The target was a bacterial SpoVG family protein, with this sequence: MKVSVKANKLEASSNNVQGLCTVTFGDAFAVKNISIVESKKGGNFVSMPSFKTKTVDEEGNPIFKDIAFPITKEFREKLFAKIMESYESGEAVEFEWE

The starting nanobody, numbered sequentially along its chain, was: QVQLVEYGGGSVQAGGYLRLSCVASGSLENLFVVGWYRQAPGKERELVASISNLVQTYYADSVKGRFTISRDNAKNTVYLQMNSLKPEDTAVYYCAAEGRPPTNKDYWGQGTQVTVSS

The two are predicted to dock like this:
């Protein structure tokens, strides 16, 4: 299955989102609003699109759940490496996943 | 309140191993990033390693290949495996966390001493 990845760098913003990415599976299904986020604790990390649940944690903060995400460790590592590769280069990246 | 408690500090000879644990009182899954900082006497606190809620990792150059960060959501715990320890690794190690956007609230542990003797 062909997996296509295109990440775009964002101009300066008031939050820590550094890029947005679209992943397309088999030229037939796309996941949008994947973000590259700069952490206060160092590093840029991929964040999957999420929604706010109606529940809160012990401090009253909203609990969020990802809408789409890689299930297996192997696919997660491959996909996120390709997302960061596309982000760094500014070019679309493709790979095959069985 | 989310609290972070560090365990596993101590004294070890150069070349030795230690494993630090950071236990969160609240759900680790609602934290965006958890990391380890260290501060040696007279020096600034520096980032050592961090791990996201999606298990993406970051390492300072000074520890790459020697330290491994990992997380266990079922135990609300983040680990730092420290191998091939050097006297330069002597410091107080702090667990720290960043909440999910947009709040990005900071949490800090009280620290645990790591001493590496030659």
């Amino acid at each position: 299955m062909k997996v296509s990845v295109k990440a775009n760098k964002l101009e300066a913003s008031s939050n820590n989102v550094q890029g947005l990415c679209t992943v397309t599976f088999g030229d037939a299904f796309a996941v949008k609003n994947i973000s590259i986020v700069e952490s206060k604790k160092g590093g840029n990390f991929v964040s999957m699109p999420s929604f706010k649940t109606k529940t809160v944690d012990e401090e009253g903060n909203p609990i969020f759940k990802d809408i789409a995400f890689p299930i297996t460790k192997e696919f997660r590592e491959k996909l996120f490496a390709k997302i960061m590769e596309s982000y760094e280069s500014g070019e679309a990246v493709e790979f095959e996943w069985e | 309140q989310v609290q972070l408690v560090e365990y596993g500090g101590g004294s070890v000879q150069a070349g030795g191993y230690l494993r630090l644990s950071c236990v969160a009182s609240g759900s680790l899954e609602n934290l965006f990033v958890v990391g380890w900082y260290r501060q040696a006497p007279g020096k600034e606190r520096e980032l050592v390693a961090s791990i996201s809620n999606l298990v993406q990792t970051y390492y300072a150059d000074s520890v790459k290949g020697r330290f491994t960060i990992s997380r266990d959501n079922a135990k609300n715990t983040v680990y730092l495996q420290m191998n091939s320890l050097k006297p330069e690794d002597t410091a107080v190690y702090y667990c720290a966390a960043e909440g999910r956007p947009p709040t990005n609230k900071d949490y800090w542990g009280q620290g645990t001493q790591v001493t590496v003797s030659s």

The structures and binding effects that follow, however plausible, were all computed rather than measured.

The first mutant had tryptophan in place of Ser52, a residue in the nanobody's CDR2 that rested against Phe45 on a strand of the target. This was expected to reduce affinity sharply relative to the starting design. The model found no reliable bound arrangement, perhaps because the rigid indole ring needed more room than the serine had occupied.

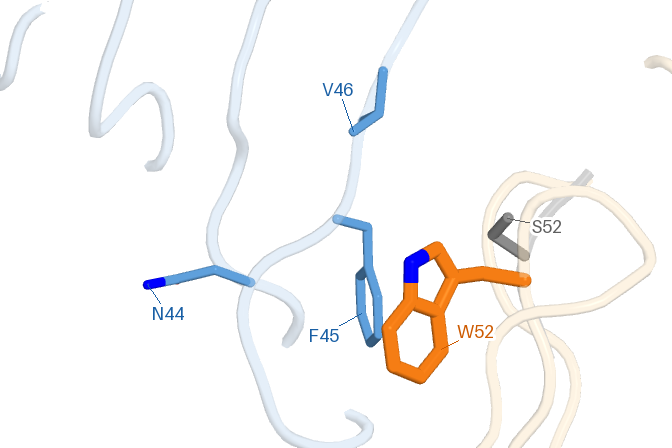
Tryptophan (orange) in place of the binder's Ser52 (gray), with the target's Asn44, Phe45 and Val46 (blue). Here and below, any dashes link polar atoms that lie close in one sampled model; the text follows the consensus of the predictions, so the two can differ.

Next came leucine in place of Ser52, at the same contact with the target's Phe45. Again the prediction was a large reduction in affinity, and the complex could not be placed with confidence. Leucine normally suits an aromatic neighbor, so its branched shape may have been the obstacle.

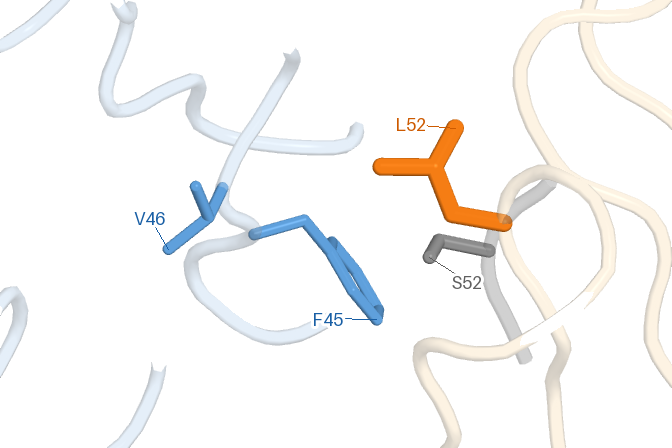
Leucine in place of Ser52, beside the target's Phe45 and Val46.

Further along CDR2, a mutant carried phenylalanine in place of Gln56. The glutamine lay against the target's Phe45, Val46 and Phe80 and hydrogen-bonded to the Val46 backbone. A steep reduction in affinity was expected. No dependable complex emerged, and one possibility was that a stiff ring could not fit where the flexible glutamine had reached between strand and helix.

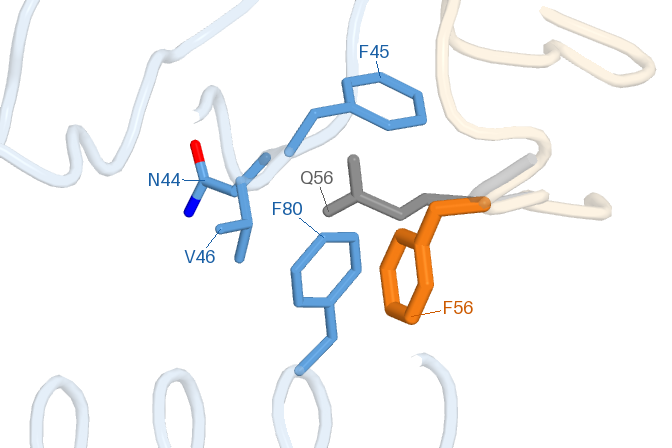
Phenylalanine in place of Gln56, with the target's Asn44, Phe45, Val46 and Phe80.

Methionine in place of Ser52 returned to the spot beside the target's Phe45. Affinity was expected to stay about the same, so the starting design remained the running best. The methionine touched the target's Gly42 as well as Phe45, and nearby contacts shifted, with the binder's Phe32 trading target Val37 for Phe45. An unbranched, flexible chain could apparently adapt to this space, though without net benefit.

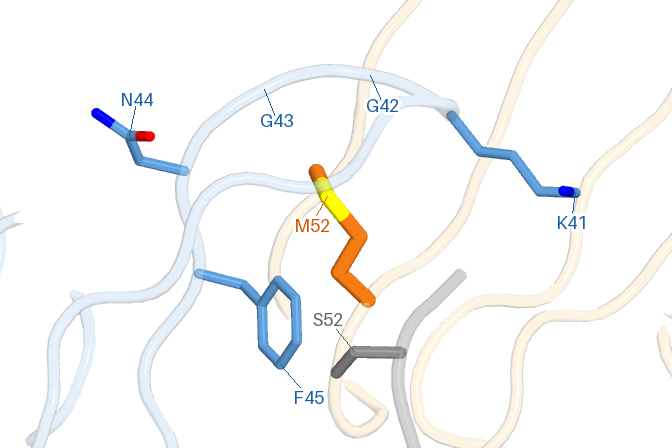
Methionine in place of Ser52, alongside target residues Lys41 through Phe45.

The same contact with the target's Phe45 was then tested with valine in place of Ser52. This mutation was expected to reduce affinity greatly, and it left the binding mode unresolved. Since the longer methionine had been tolerated, size alone was a poor explanation. Branching or rigidity seemed the likelier problem at this position.

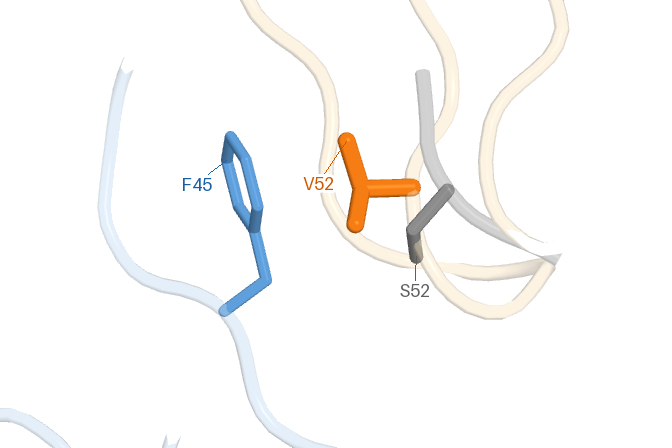
Valine in place of Ser52, next to the target's Phe45.

In CDR3, leucine in place of Pro101 replaced a residue that only grazed the target's Phe64. Little change in affinity was expected. The leucine did settle against Phe64, but the binder's Tyr37 and Ser50 lost their hydrogen bonds to the backbone of target Lys40 and Lys41, while CDR3 made new links to Lys40. Gains and losses may simply have cancelled.

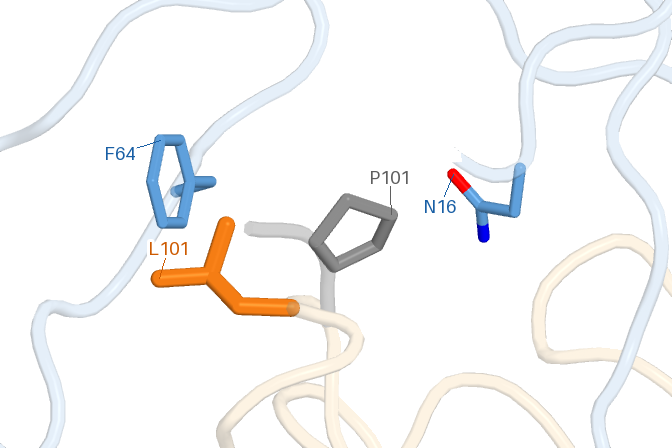
Leucine in place of Pro101, with the target's Asn16 and Phe64.

Another CDR3 mutant had phenylalanine in place of Asp106, which formed a salt bridge with Lys41 in a loop of the target. The expected result was a severe reduction in affinity. No trustworthy complex was obtained. The mutation removed a negative partner for the lysine and put a bulky nonpolar ring beside its charge, and either could have been costly.

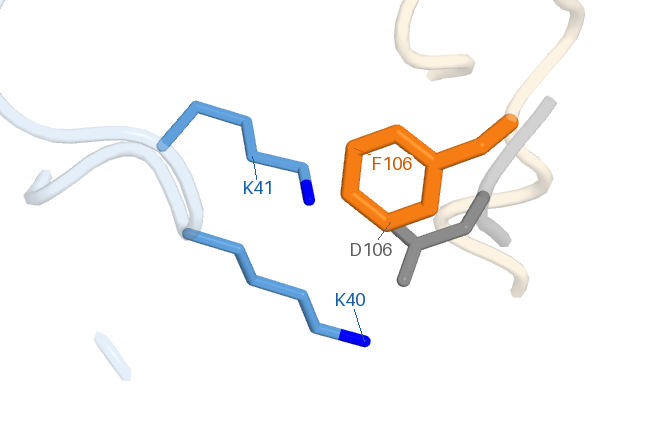
Phenylalanine in place of Asp106, near the target's Lys40 and Lys41.

In CDR1, arginine in place of Ser27 altered a residue that just brushed the target's Glu58. Affinity was expected to be essentially unchanged. Despite the acidic neighbor, the arginine found no lasting partner, and the binder's Tyr107 lost its hold on target Glu59. This edge of the interface probably contributed little.

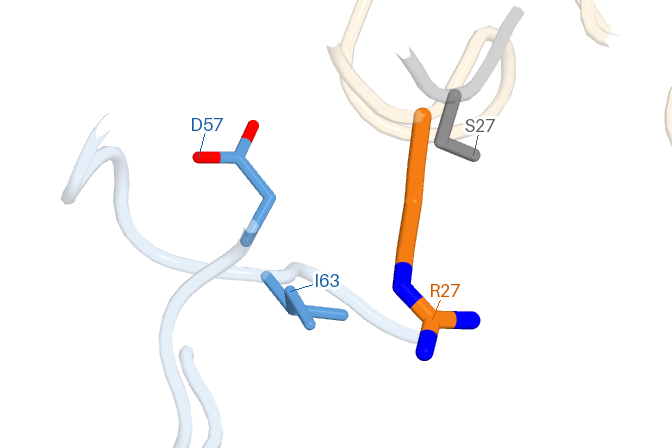
Arginine in place of Ser27, with the target's Asp57 and Ile63.

Then came methionine in place of Gln56, the CDR2 residue that touched the target's Phe45, Val46 and Phe80 and bonded to the Val46 backbone. The prediction was for similar affinity. Methionine kept that packing and reached Met84 on the target's helix, but gave up the hydrogen bond. The bond was therefore replaceable, which suggested that phenylalanine's trouble here had been mainly its shape.

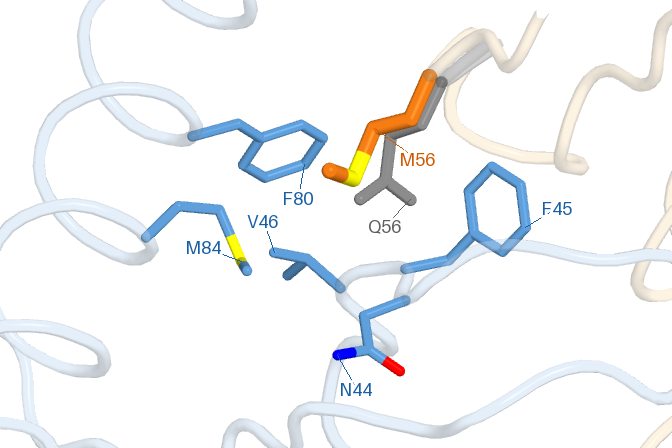
Methionine in place of Gln56, among the target's Phe45, Val46, Phe80 and Met84.

Methionine in place of Asn30 changed a CDR1 residue that hydrogen-bonded to the backbone of the target's Pro62 and leaned on Ile63. It was expected to reduce affinity. The placement of the binder became uncertain, plausibly because exposed target backbone was better served by a short polar amide than by a longer nonpolar chain.

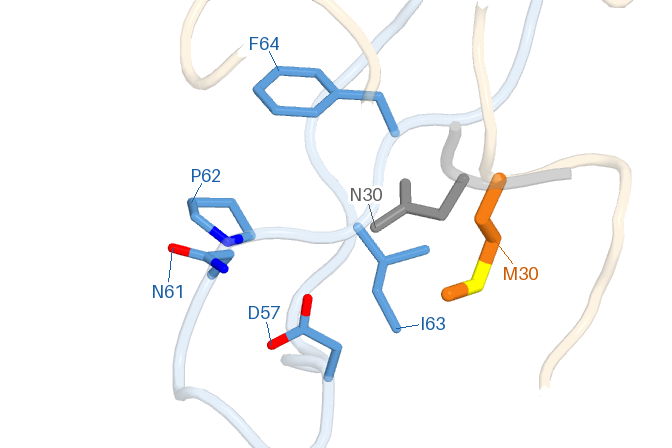
Methionine in place of Asn30, with the target's Asp57 and Asn61 through Phe64.

Back in CDR2, a mutant had tryptophan in place of Ser50. The serine sat against the target's Lys41 and hydrogen-bonded to the backbone of Lys41 and Gly42. Here too, reduced affinity was expected, and no convincing complex formed in the model. A small hydroxyl could approach that backbone closely, whereas an indole probably crowded it.

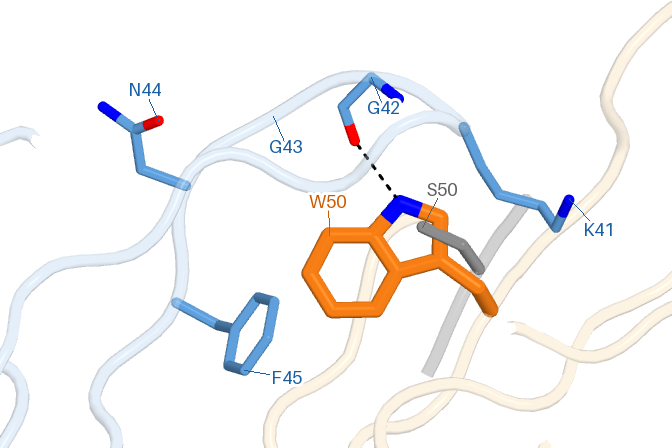
Tryptophan in place of Ser50, facing target residues Lys41 through Phe45.

At the base of CDR3 came threonine in place of Ala96, whose methyl group touched the target's Lys41. This was expected to enhance affinity, and the mutant became the running best. Threonine kept the contact and added a hydrogen bond to the lysine, while elsewhere the binder's Phe32 gained target Phe45, and its Val33 and Tyr37 slipped off Lys41. A small polar partner for the lysine's charge was a plausible source of the gain.

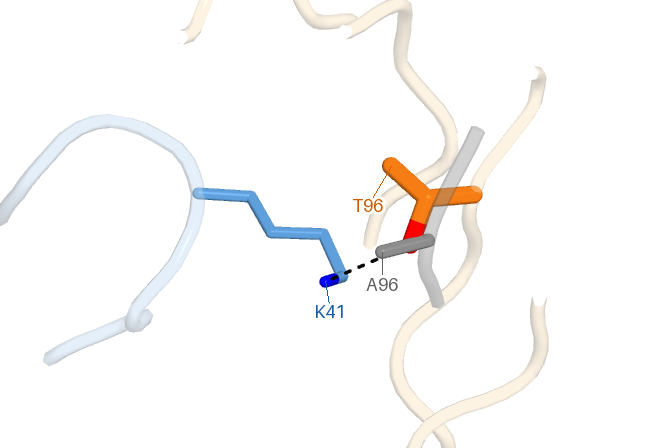
Threonine in place of Ala96, beside the target's Lys41.

On that background, the next mutant had tryptophan in place of Leu54. This CDR2 leucine contacted the target's Ser47, Met48 and Phe80, and its backbone hydrogen-bonded to Arg76. Enhanced affinity was expected, making this the running best, with Thr96 and Trp54 together. The tryptophan retained Met48, Phe80 and the backbone bond, and also lay against the target's Asp66, Phe69 and Arg76. Its broad ring seemed to fill a largely hydrophobic hollow that leucine had only partly occupied.

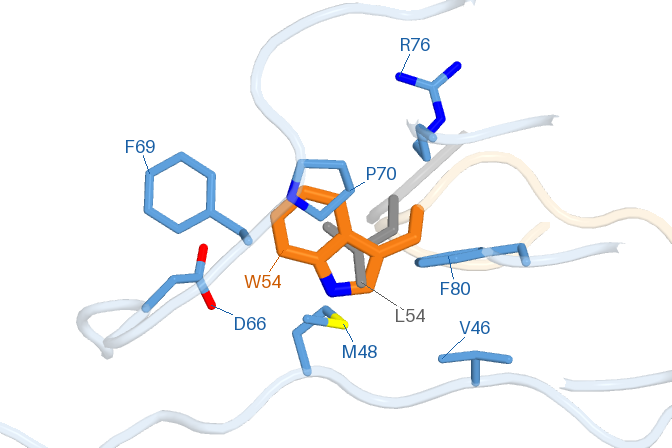
Tryptophan in place of Leu54, with the target's Met48, Asp66, Phe69, Arg76 and Phe80.

Glutamate in place of Arg100 reversed the charge of a CDR3 residue that lay on the target's Phe64 and formed a salt bridge with Asp66. Against the running best, it was expected to reduce affinity drastically. The glutamate hardly reached Phe64, the salt bridge was gone, and the binder's Trp54 lost its packing against target Arg76. Repulsion from Asp66 probably compounded the lost attraction.

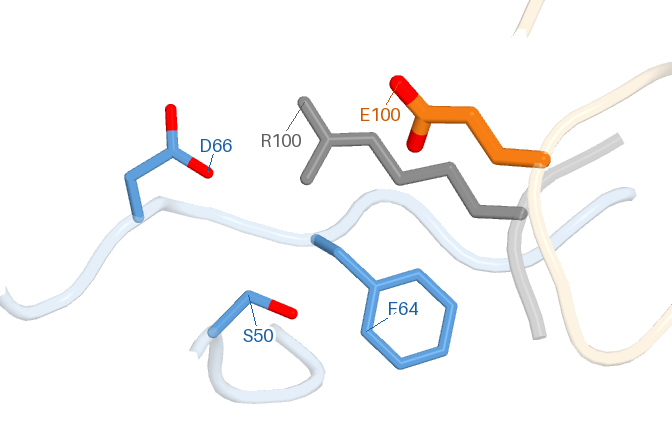
Glutamate in place of Arg100, with the target's Ser50, Phe64 and Asp66.

Isoleucine in place of Arg100 put a neutral side chain at the same contacts with the target's Phe64 and Asp66. This was also expected to reduce affinity, though less severely. Isoleucine preserved the packing on Phe64 but could not pair with Asp66, and the binder's Trp54 again stopped resting on target Arg76. Together, these mutants suggested that arginine supplied both a useful nonpolar stem and a useful positive tip.

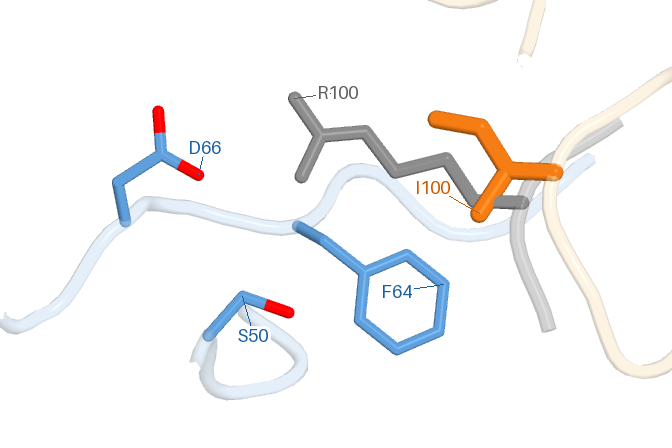
Isoleucine in place of Arg100, with the target's Ser50, Phe64 and Asp66.

Also in CDR3, a mutant carried leucine in place of Asn104, which was linked through its backbone to the target's Lys40. The mutation was expected to enhance affinity, so Leu104 joined Thr96 and Trp54 in the running best. The leucine lost that hydrogen bond and instead nestled against the target's Asn16 and Val37, while the binder's Pro101 also came onto Val37. Covering this nonpolar patch of strand probably outweighed the lost polar link.

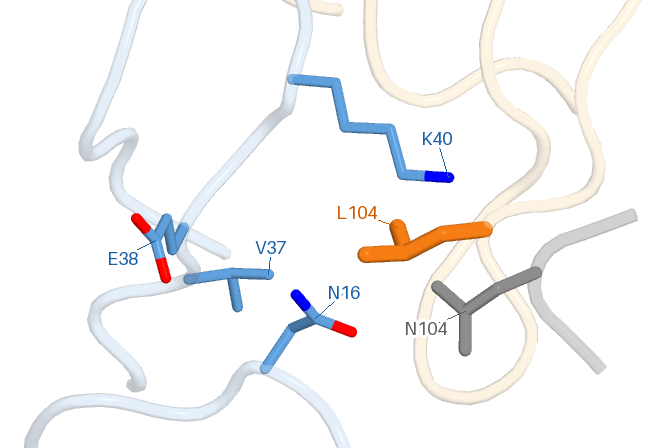
Leucine in place of Asn104, with the target's Asn16, Val37, Glu38 and Lys40.

Glycine in place of Val55 removed a CDR2 side chain that touched Arg76 on the target's helix. No appreciable change in affinity was expected, and the valine was kept. Glycine made no persistent contact with the target, which implied that the valine added little, perhaps because the neighboring Trp54 already covered Arg76.

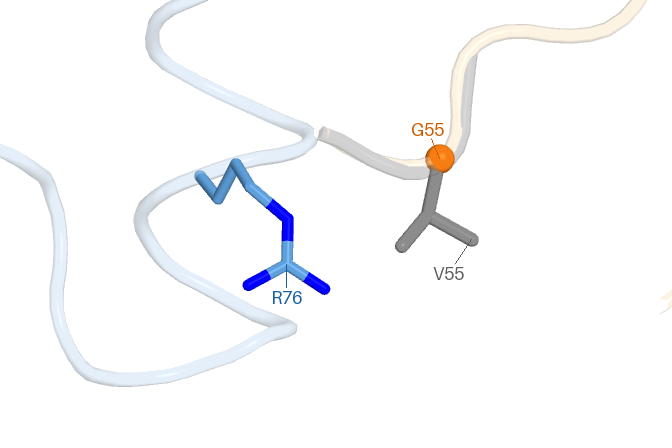
Glycine in place of Val55, near the target's Arg76.

Alanine in place of Thr96 restored the starting residue, removing the hydroxyl that hydrogen-bonded to the target's Lys41. Affinity was expected to hold roughly steady, and the running best kept its threonine. The alanine scarcely touched the lysine, but the binder's Tyr37 now packed against it and Glu98 formed a salt bridge with it. Those neighbors may have compensated, so threonine's earlier advantage seemed to depend on the surrounding design.

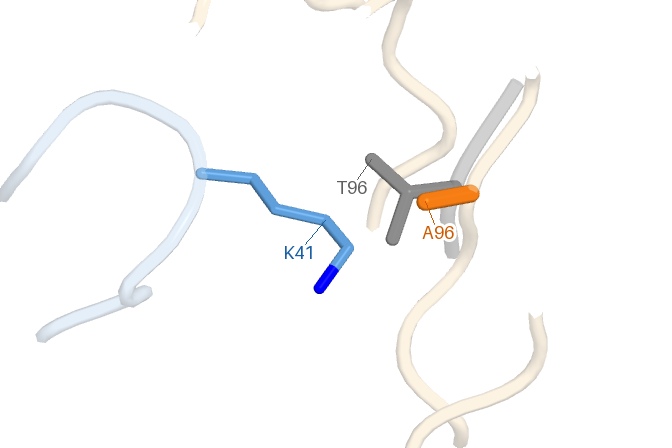
Alanine in place of Thr96, beside the target's Lys41.

Leucine in place of Trp54 likewise restored a starting residue, where the indole touched the target's Met48, Asp66, Phe69, Arg76 and Phe80. This reversal was expected to reduce affinity, and the tryptophan stayed. Leucine held on to Met48, Phe80 and the backbone bond to Arg76, but no longer packed against Asp66, Phe69 or Arg76. That supported the idea that the larger ring's reach mattered.

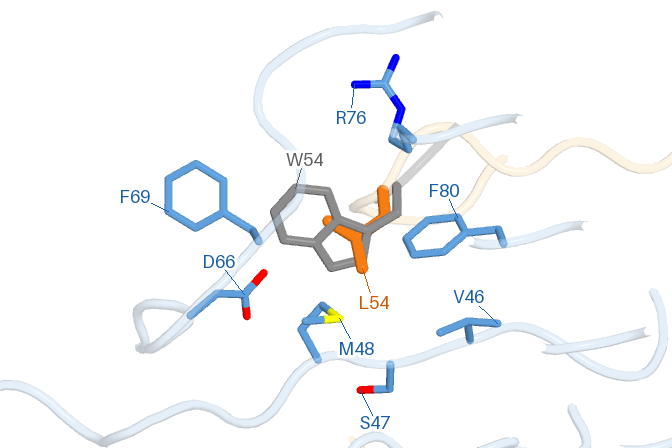
Leucine in place of Trp54, with the target's Met48, Asp66, Phe69, Arg76 and Phe80.

The best design overall thus carried tryptophan in place of Leu54, threonine in place of Ala96 and leucine in place of Asn104. Together these mutations were expected to enhance affinity greatly over the start, and the interface was modelled with confidence. Its sequence was: QVQLVEYGGGSVQAGGYLRLSCVASGSLENLFVVGWYRQAPGKERELVASISNWVQTYYADSVKGRFTISRDNAKNTVYLQMNSLKPEDTAVYYCTAEGRPPTLKDYWGQGTQVTVSS

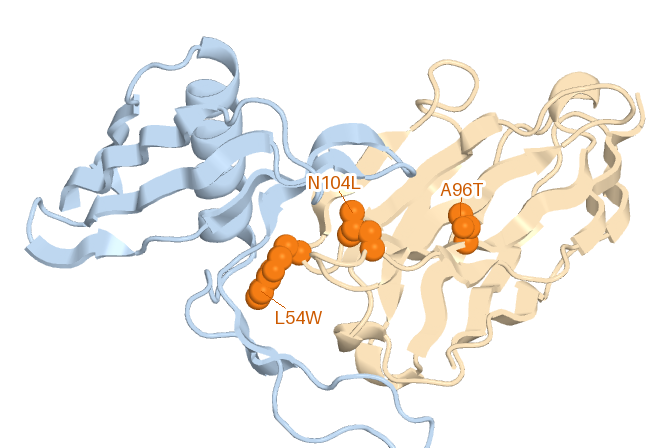
The whole final complex, with the target in pale blue, the binder in pale orange and the side chains that differ from the start as orange spheres.

What the predictions favored against this target was added nonpolar surface in particular places. They preferred a large aromatic at binder position 54, against the target's Met48, Phe69, Arg76 and Phe80, and a leucine at 104 to cover target Val37. They also favored keeping charges paired, with the binder's Arg100 lying across target Phe64 to meet Asp66, and its Asp106 meeting target Lys41. Around that lysine, small side chains suited the binder: serine at 50, and threonine at 96, although alanine served about as well there in the final design. Binder position 30 did better with a polar amide beside the target's backbone than with methionine.

Near the target's Phe45, the predictions favored small or flexible side chains, namely serine or methionine at binder position 52 and glutamine or methionine at 56, while the mutations at 27, 55 and 101 made little difference. They argued against branched or bulky residues at 52, against aromatic rings at 50, 56 and 106, and against giving up the positive charge at 100, above all for a negative one.